The target was a DinB-like domain-containing protein from Acidobacteriota.

Target sequence: MNQNLYNVIDEMTEIGQRAESTFGHLSATQINWKPSADGWSVGQCFEHLIKSNVLFYDDLERIASGDRKNSFLENYSPLSSLFGNLLINSLKKDARKFKTPTKKIVPPSEIDANIVELFAAHQTDLIEKIKRTETADWRKVKVTSPFMKLITYKLSDGFQVIVEHEKRHVRQAERVLNADDFPKN

Starting minibinder: QEDSMSISELLKRFSEINYKMDDDDDEDEEEEEELAKRAVFVYKIADKLLKNKKNLKEFKKEIDEMAENI

Backbone model:
Amino acid sequence: MNQNLYNVIDEMTEIGQRAESTFGHLSATQINWKPSADGWSVGQCFEHLIKSNVLFYDDLERIASGDRKNSFLENYSPLSSLFGNLLINSLKKDARKFKTPTKKIVPPSEIDANIVELFAAHQTDLIEKIKRTETADWRKVKVTSPFMKLITYKLSDGFQVIVEHEKRHVRQAERVLNADDFPKN
Amino acid sequence: QEDSMSISELLKRFSEINYKMDDDDDEDEEEEEELAKRAVFVYKIADKLLKNKKNLKEFKKEIDEMAENI
């Protein structure tokens, strides 16, 4: 098994476990509490992650089955390494001001109280889909960013984008949990 | 004149064109013409990055701004 694959799986497993231990006991009120009119709740952070990660599913499934070929731009873009590197590094930063995300990944205002359980199940399913790509050449397989079609990168960078994106929004959810006025119940 | 466009202007132009294509929602649509249009934008950006190192700073800033939308 590719060492990069093991590292990604270990990080995602740890993120899923941290999400459950940190947030799994929260009430519906706590899940949906917003720190400001424009701020996201804990629930919205996790719903956004699920909506975002699902956008990779078609590519992951087709890569695993062997039914996928790189597009022209995926094969011939001179910028794929630069895109991957820049996007990964940008996602490691905390957002100072949360902008409206793209339409497909905007979380609803009210989130199901069991969202953390749903995220844990999602994370297990996503890890399994990633494992099924083990036989593909992660350096030769390219994907197009579901968030902006101009951006392409190698599959291994796509996995790192997922990891760093999850870490960023888990940190955001932790800041909500630790807010002075976060409800006790 | 697109050859005189900044990195920011090229990315904005691409977003406007890409937004239209997504609204059509023609997913079966590996239309080679649309892929060629995307490739043209990528190659114009690459050319600017090769010609002037200041364009790399602008490009990094634009990537950071896009990342705040996800």
């Amino acid at each position: 098994m590719n060492q990069n694959l093991y590292n990604v799986i270990d990080e995602m497993t740890e993120i899923g476990q941290r999400a459950e231990s940190t947030f799994g006991h929260l009430s519906a009120t706590q899940i949906n509490w917003k720190p400001s009119a424009d701020g996201w709740s804990v629930g919205q952070c996790f719903e956004h992650l699920i909506k975002s990660n699902v956008l990779f599913y078609d590519d992951l499934e087709r890569i695993a089955s062997g039914d996928r070929k790189n597009s022209f731009l995926e094969n011939y873009s001179p910028l794929s390494s630069l895109f991957g590197n820049l996007l990964i590094n940008s996602l490691k930063k905390d957002a100072r001001k949360f902008k409206t995300p793209t339409k497909k990944i905007v979380p609803p205002s009210e989130i199901d109280a069991n969202i953390v359980e749903l995220f844990a199940a999602h994370q297990t399913d996503l890890i399994e889909k990633i494992k099924r790509t083990e036989t593909a050449d992660w350096r030769k397989v390219k994907v197009t960013s579901p968030f902006m079609k101009l951006i392409t990168y190698k599959l291994s960078d796509g996995f790192q984008v997922i990891v760093e994106h999850e870490k960023r929004h888990v940190r955001q959810a932790e800041r909500v949990l630790n807010a002075d006025d976060f409800p006790k119940n | 004149q697109e050859d005189s466009m900044s990195i920011s202007e090229l990315l904005k132009r691409f977003s406007e064109i890409n937004y239209k294509m997504d609204d059509d929602d023609d997913e079966d649509e590996e239309e080679e013409e649309e892929l060629a249009k995307r490739a043209v934008f990528v190659y114009k950006i690459a050319d600017k990055l090769l010609k002037n190192k200041k364009n790399l700073k602008e490009f990094k800033k634009e990537i950071d701004e896009m990342a705040e939308n996800i």

All structures and binding effects described here were computed, not measured.

Trial 1 made N18E/V42F in the binder. N18 had grazed target K149, while V42 had rested against target L73, P78, L79 and L150. For this variant, predicted binding improved, and it became the running best. The binder shifted: its E18 met target M148 and L150 and hydrogen-bonded to the K149 backbone, while its I17 and M21 also reached L150. Binder F42 made no lasting contact, so its bulk may have favored the new pose indirectly.

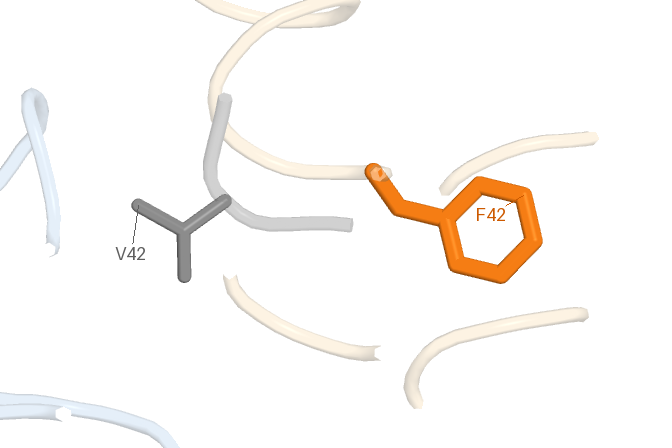
V42F, with the old binder overlaid on the new pose, the old side chain gray and the new orange; target residues, otherwise blue, are too distant to appear. Only one of the repeated predictions is pictured each time, with dashes for its possible hydrogen bonds; the text follows the consensus of the predictions, so the two can differ.

Trial 2 added Q1S/S15R/M66F. Of the replaced residues, only M66 had touched the target, at M148. Engineered into the running best, the swaps tightened modelled binding and were kept. Binder F66 lay against target L87, F147, M148 and I151. An aromatic ring plausibly filled this hydrophobic patch better than methionine, though its effect was not isolated.

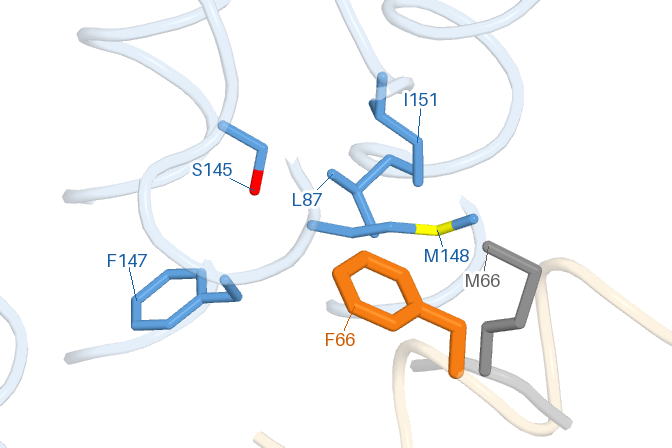
M66F beside target L87, F147, M148 and I151.

Trial 3 tried F14H/F42V. Binder F14 had only brushed target L150, and F42 had no steady partner. For predicted binding, the pair was harmful. Binder H14 met target M148 and L150, and V42 regained target L73, L79 and L150. However, the pose moved and binder I17 and E18 lost their packing on target L150, possibly a poor exchange.

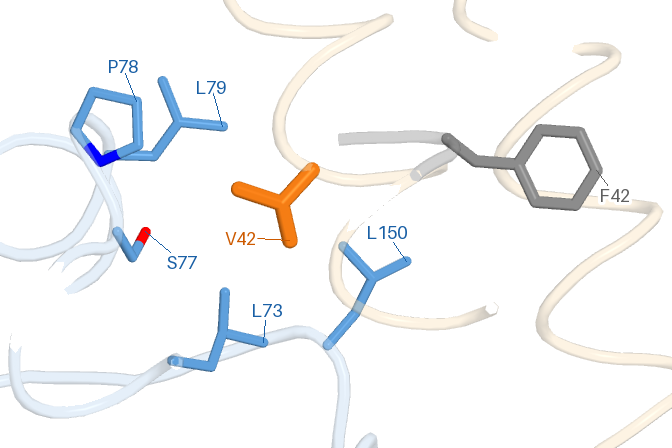
F42V near target L73, P78, L79 and L150, with the old binder overlaid on the new pose.

Trial 4 tested K37V/E68D. Binder K37 had leaned on target F72, while E68 had touched target A95 and formed a salt bridge with R96. In this model, the binder appeared much worse at binding. Its D68 kept both partners, but V37 lost the target ring and the pose shifted. Valine may have lacked the reach of lysine's long chain.

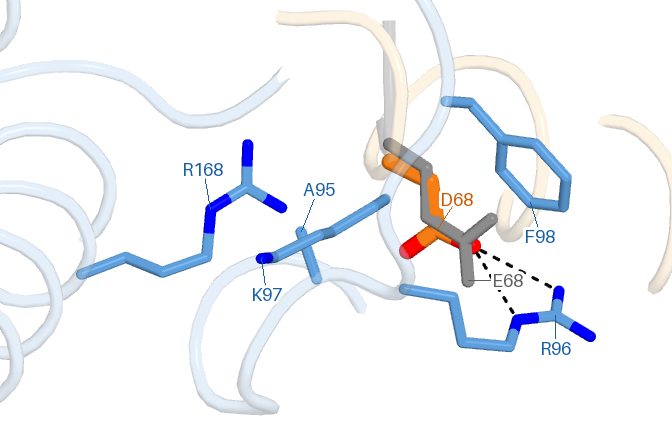
E68D beside target A95, R96 and K97.

Trial 5 combined F14H/N69E, where binder F14 had grazed target L150 and N69 had touched target K99. Carrying these swaps, the modelled complex appeared far less stable than the running best. Both new residues kept those partners, while binder Y43 lost target L73 and binder A67 lost target L91. These modest changes did not explain so large a drop.

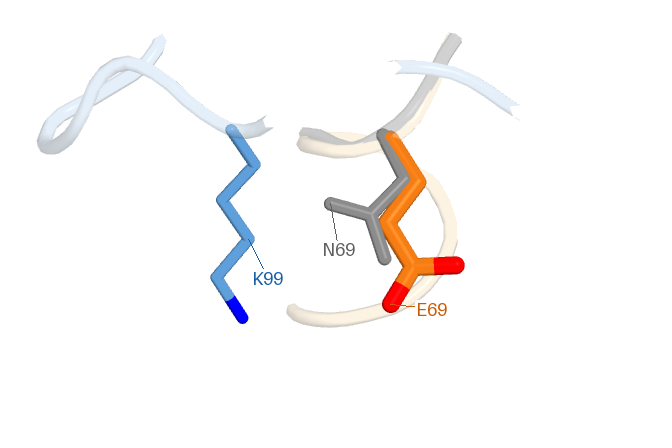
N69E beside target K99.

Trial 6 made L11F/F14H. Binder L11 had no lasting contact, and F14 had skimmed target L150. Predicted binding deteriorated. Both new rings reached target L150, but binder I17 and E18 no longer packed there, suggesting that useful contacts had been displaced.

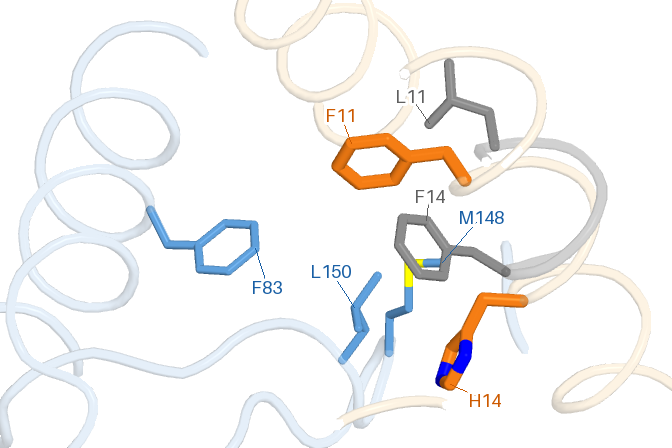
L11F/F14H near target F83, M148 and L150, with the old binder overlaid on the new pose.

Trial 7 tried F42V/L56Y. Binder F42 had lacked a steady partner, and L56 had rested on target L82. In the running best, the pair greatly loosened computed binding. Binder Y56 still met target L82, V42 found no partner, and binder M21 lost its packing on target K149 and L150. Either a bulkier, more polar group beside leucine or the loss of F42 could have been responsible.

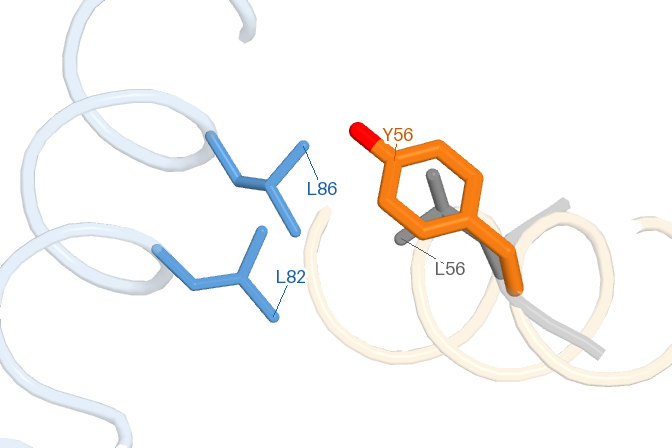
L56Y beside target L82 and L86.

Trial 8 tested K20A/V40A/Y43F. Binder K20 had no steady contact, and V40 had touched target F72, L73 and Y76. Binder Y43 had lain against target L73, P78, L79 and F83 and hydrogen-bonded to the L150 backbone. The combination was harmful to predicted binding. Binder F43 kept the packing without the hydrogen bond, while A40 retained only target F72, so alanine may have been too small.

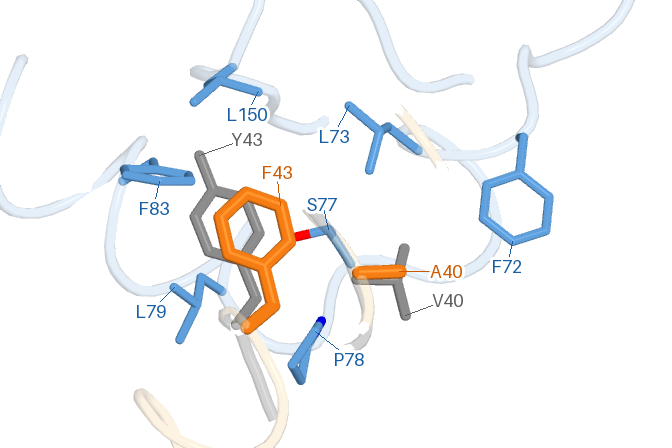
V40A/Y43F among target F72, L73, P78, L79, F83 and L150.

Trial 9 introduced F14Y/E18V/A39H. Binder E18 had packed against target M148 and L150; binder F14 and A39 had grazed that leucine, and A39 also target L73. The model left this binder much worse at binding. In a shifted pose, its Y14 met target L150 and its H39 target L73, but V18 had no lasting contact. Short, branched valine probably could not replace glutamate along the target loop.

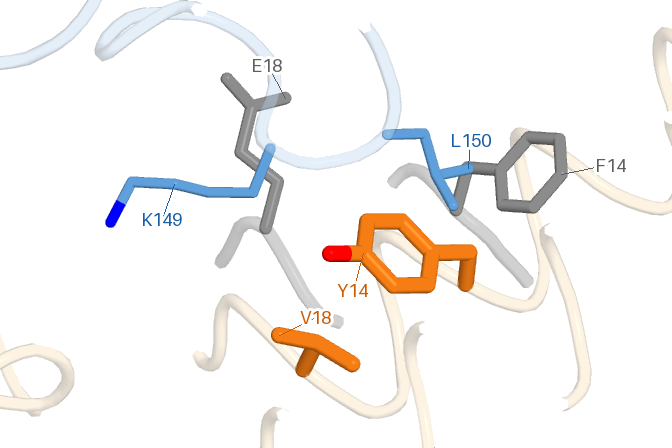
F14Y/E18V near target K149 and L150, with the old binder overlaid on the new pose.

Trial 10 paired E18D/Y43F. Binder E18 had touched target M148 and L150, and Y43 the target's L73, P78, L79, F83 and L150 backbone. The computed complex appeared far less stable than the running best. Binder D18 hydrogen-bonded to the target K149 backbone, but the pose moved, leaving F43 on only target F72 and L73. The shorter acid may have pulled the binder out of register.

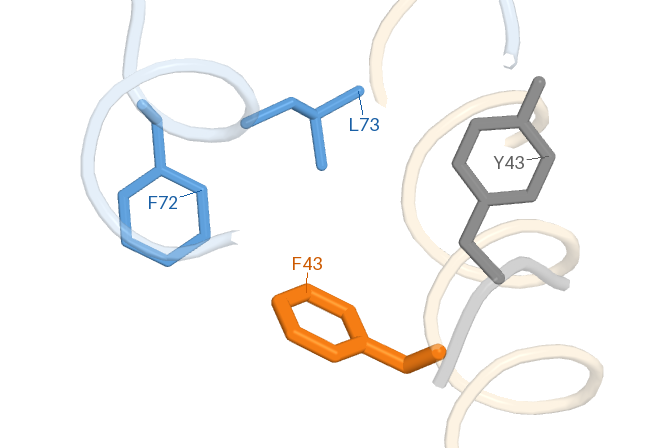
Y43F near target F72 and L73, with the old binder overlaid on the new pose.

Trial 11 made K44G/L50I. Binder K44 had rested on target P78, and L50 had brushed target L79 and L82. Predicted binding deteriorated sharply. Binder G44 scarcely reached the proline, while I50 kept the same light contacts. Glycine may also have destabilized the binder's second helix.

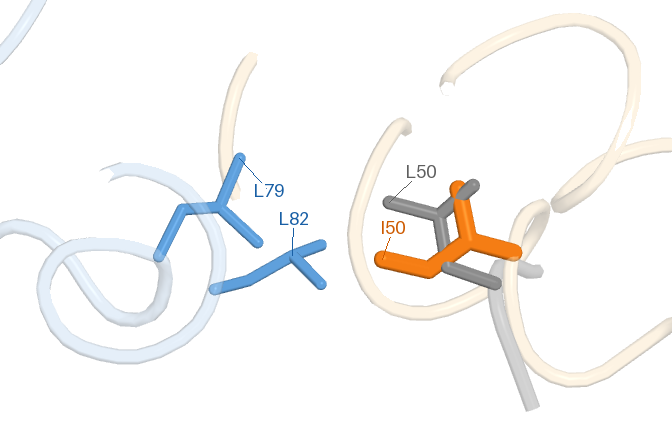
L50I beside target L79 and L82.

Trial 12 tried K44V/I70Y. Binder K44 had touched target P78, and the terminal I70 had nestled among target L91, I105 and F147, its backbone hydrogen-bonded to target H48, H165, R168 and H169. These swaps greatly loosened modelled binding. No reliable pose emerged, so overcrowding by tyrosine remained only a guess.

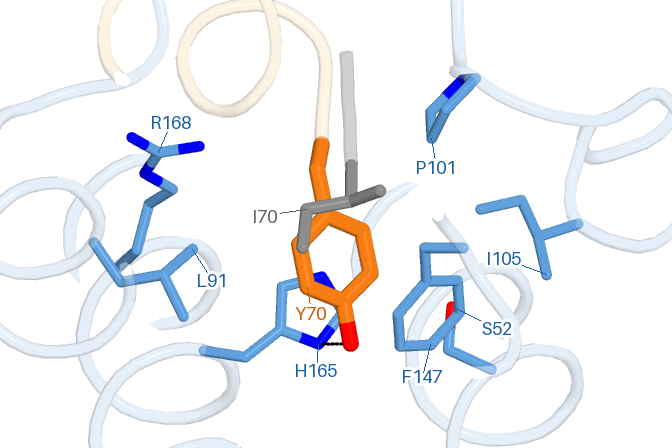
I70Y with target L91, I105, F147, H165 and R168.

Trial 13 tested K60Y/A67F. Binder K60 had lain on target L86, near the like-charged target K93. Binder A67 had touched target L91, its backbone hydrogen-bonded to target R168. For predicted binding, the pair was very harmful. The binder could not be placed with confidence; perhaps a ring did not fit where alanine had sat.

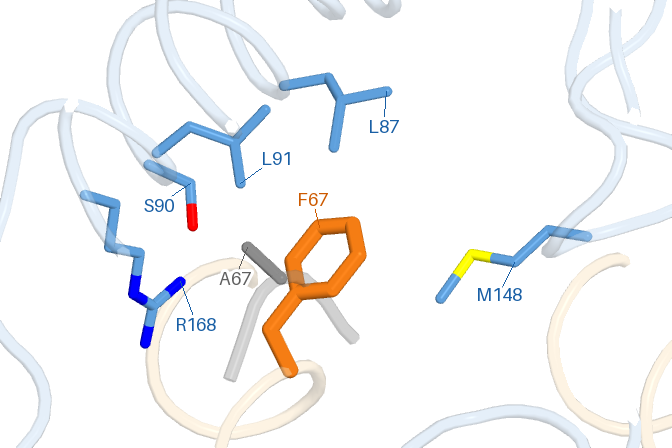
A67F with target L87, S90, L91, M148 and R168.

Trial 14 combined K12D/Y43F. Binder K12 had no steady contact, while Y43 had packed against target L73, P78, L79 and F83 and bonded to the L150 backbone. In this model, the binder appeared better at binding, and it became the running best. Its F43 traded the hydrogen bond for packing on target L150, plausibly suiting these nonpolar surroundings, and its D12 found no partner. Since Y43F had also featured in two losing variants, the accompanying swaps evidently mattered.

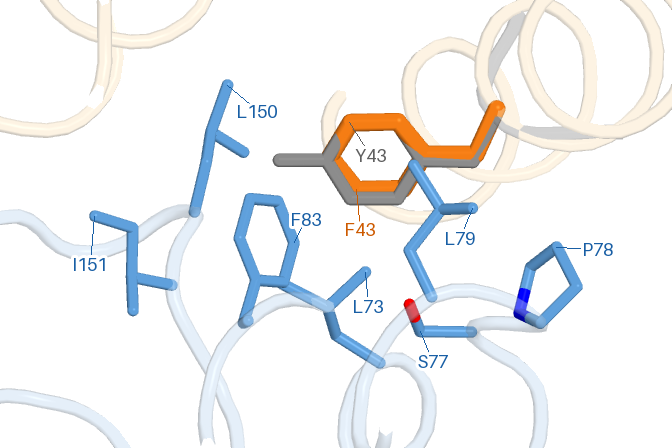
Y43F among target L73, P78, L79, F83 and L150.

Trial 15 made F42V/F59L. Binder F42 had no lasting contact, and F59 had spanned target L82, F83 and L86. The modelled complex appeared much less stable than the running best. Binder L59 kept the two leucines but lost target F83, and V42 gained nothing. Lost aromatic packing was a plausible cause, although every variant with F42V had fared poorly.

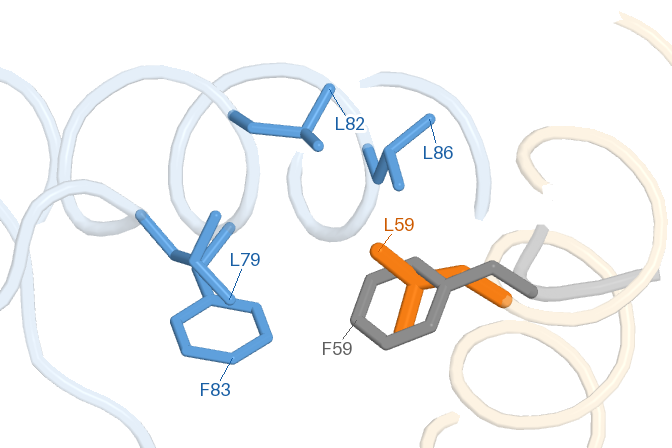
F59L beside target L79, L82, F83 and L86.

Trial 16 tried F14H/E68D, where binder F14 had rested on target L150 and E68 on target A95. Predicted binding deteriorated greatly, with no dependable pose to explain why. Both swaps had appeared only in losing variants, though never alone.

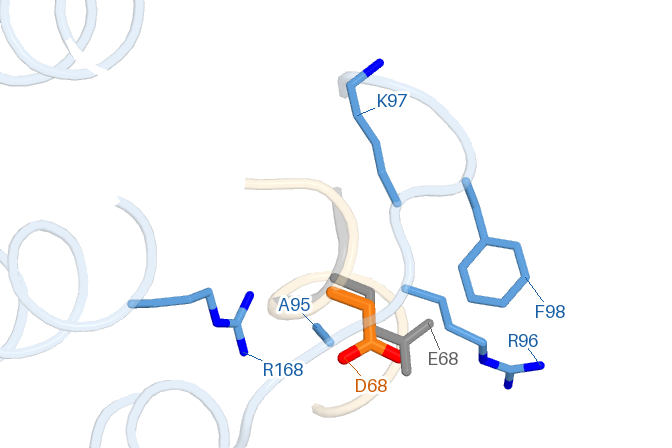
E68D with target A95, R96 and K97.

The overall best came from trial 14 and carried Q1S/K12D/S15R/N18E/V42F/Y43F/M66F. It was predicted to bind far better than the starting design, with a confidently modelled interface.

Final sequence: SEDSMSISELLDRFREIEYKMDDDDDEDEEEEEELAKRAVFFFKIADKLLKNKKNLKEFKKEIDEFAENI

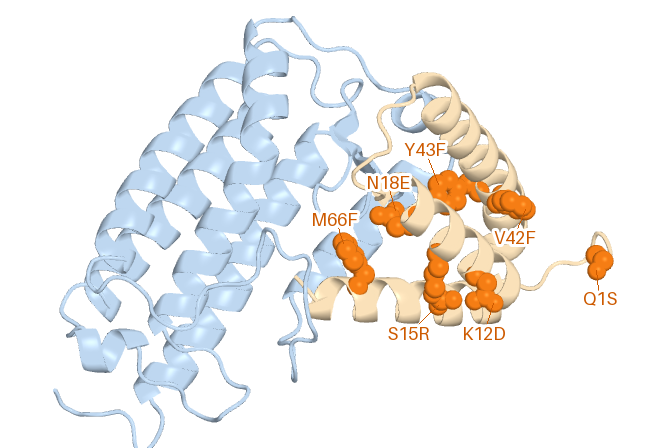
The final complex, with the target pale blue, the binder pale orange and side chains that differ from the start as orange spheres.

Taken together, the predictions favored broad hydrophobic coverage of this target, although no swap was tested alone. On the binder's third helix, that meant L56, F59 and I63 over target L82, F83, L86 and L87, and an aromatic F66 against target L87, F147, M148 and I151. A small A67 and an aliphatic I70 fitted beside target L91, with backbone hydrogen bonds to target R168 and H169, respectively. Acidic binder D64 and E65 paired with target K93 and K99.

On the second helix, the predictions favored K37 and V40 against target F72, a nonpolar ring at 43 among target L73, P78, L79, F83 and L150, and phenylalanine at 42 despite its lack of steady contact. On the first, they favored hydrophobic F14, I17 and M21 around target L150, with E18 long enough to pack along that loop and hydrogen-bond to its backbone. They disfavored combinations that put histidine at binder position 14, shortened 18, 37, 40, 42, 44, 59 or 68, or placed large rings at 56, 60, 67 or 70.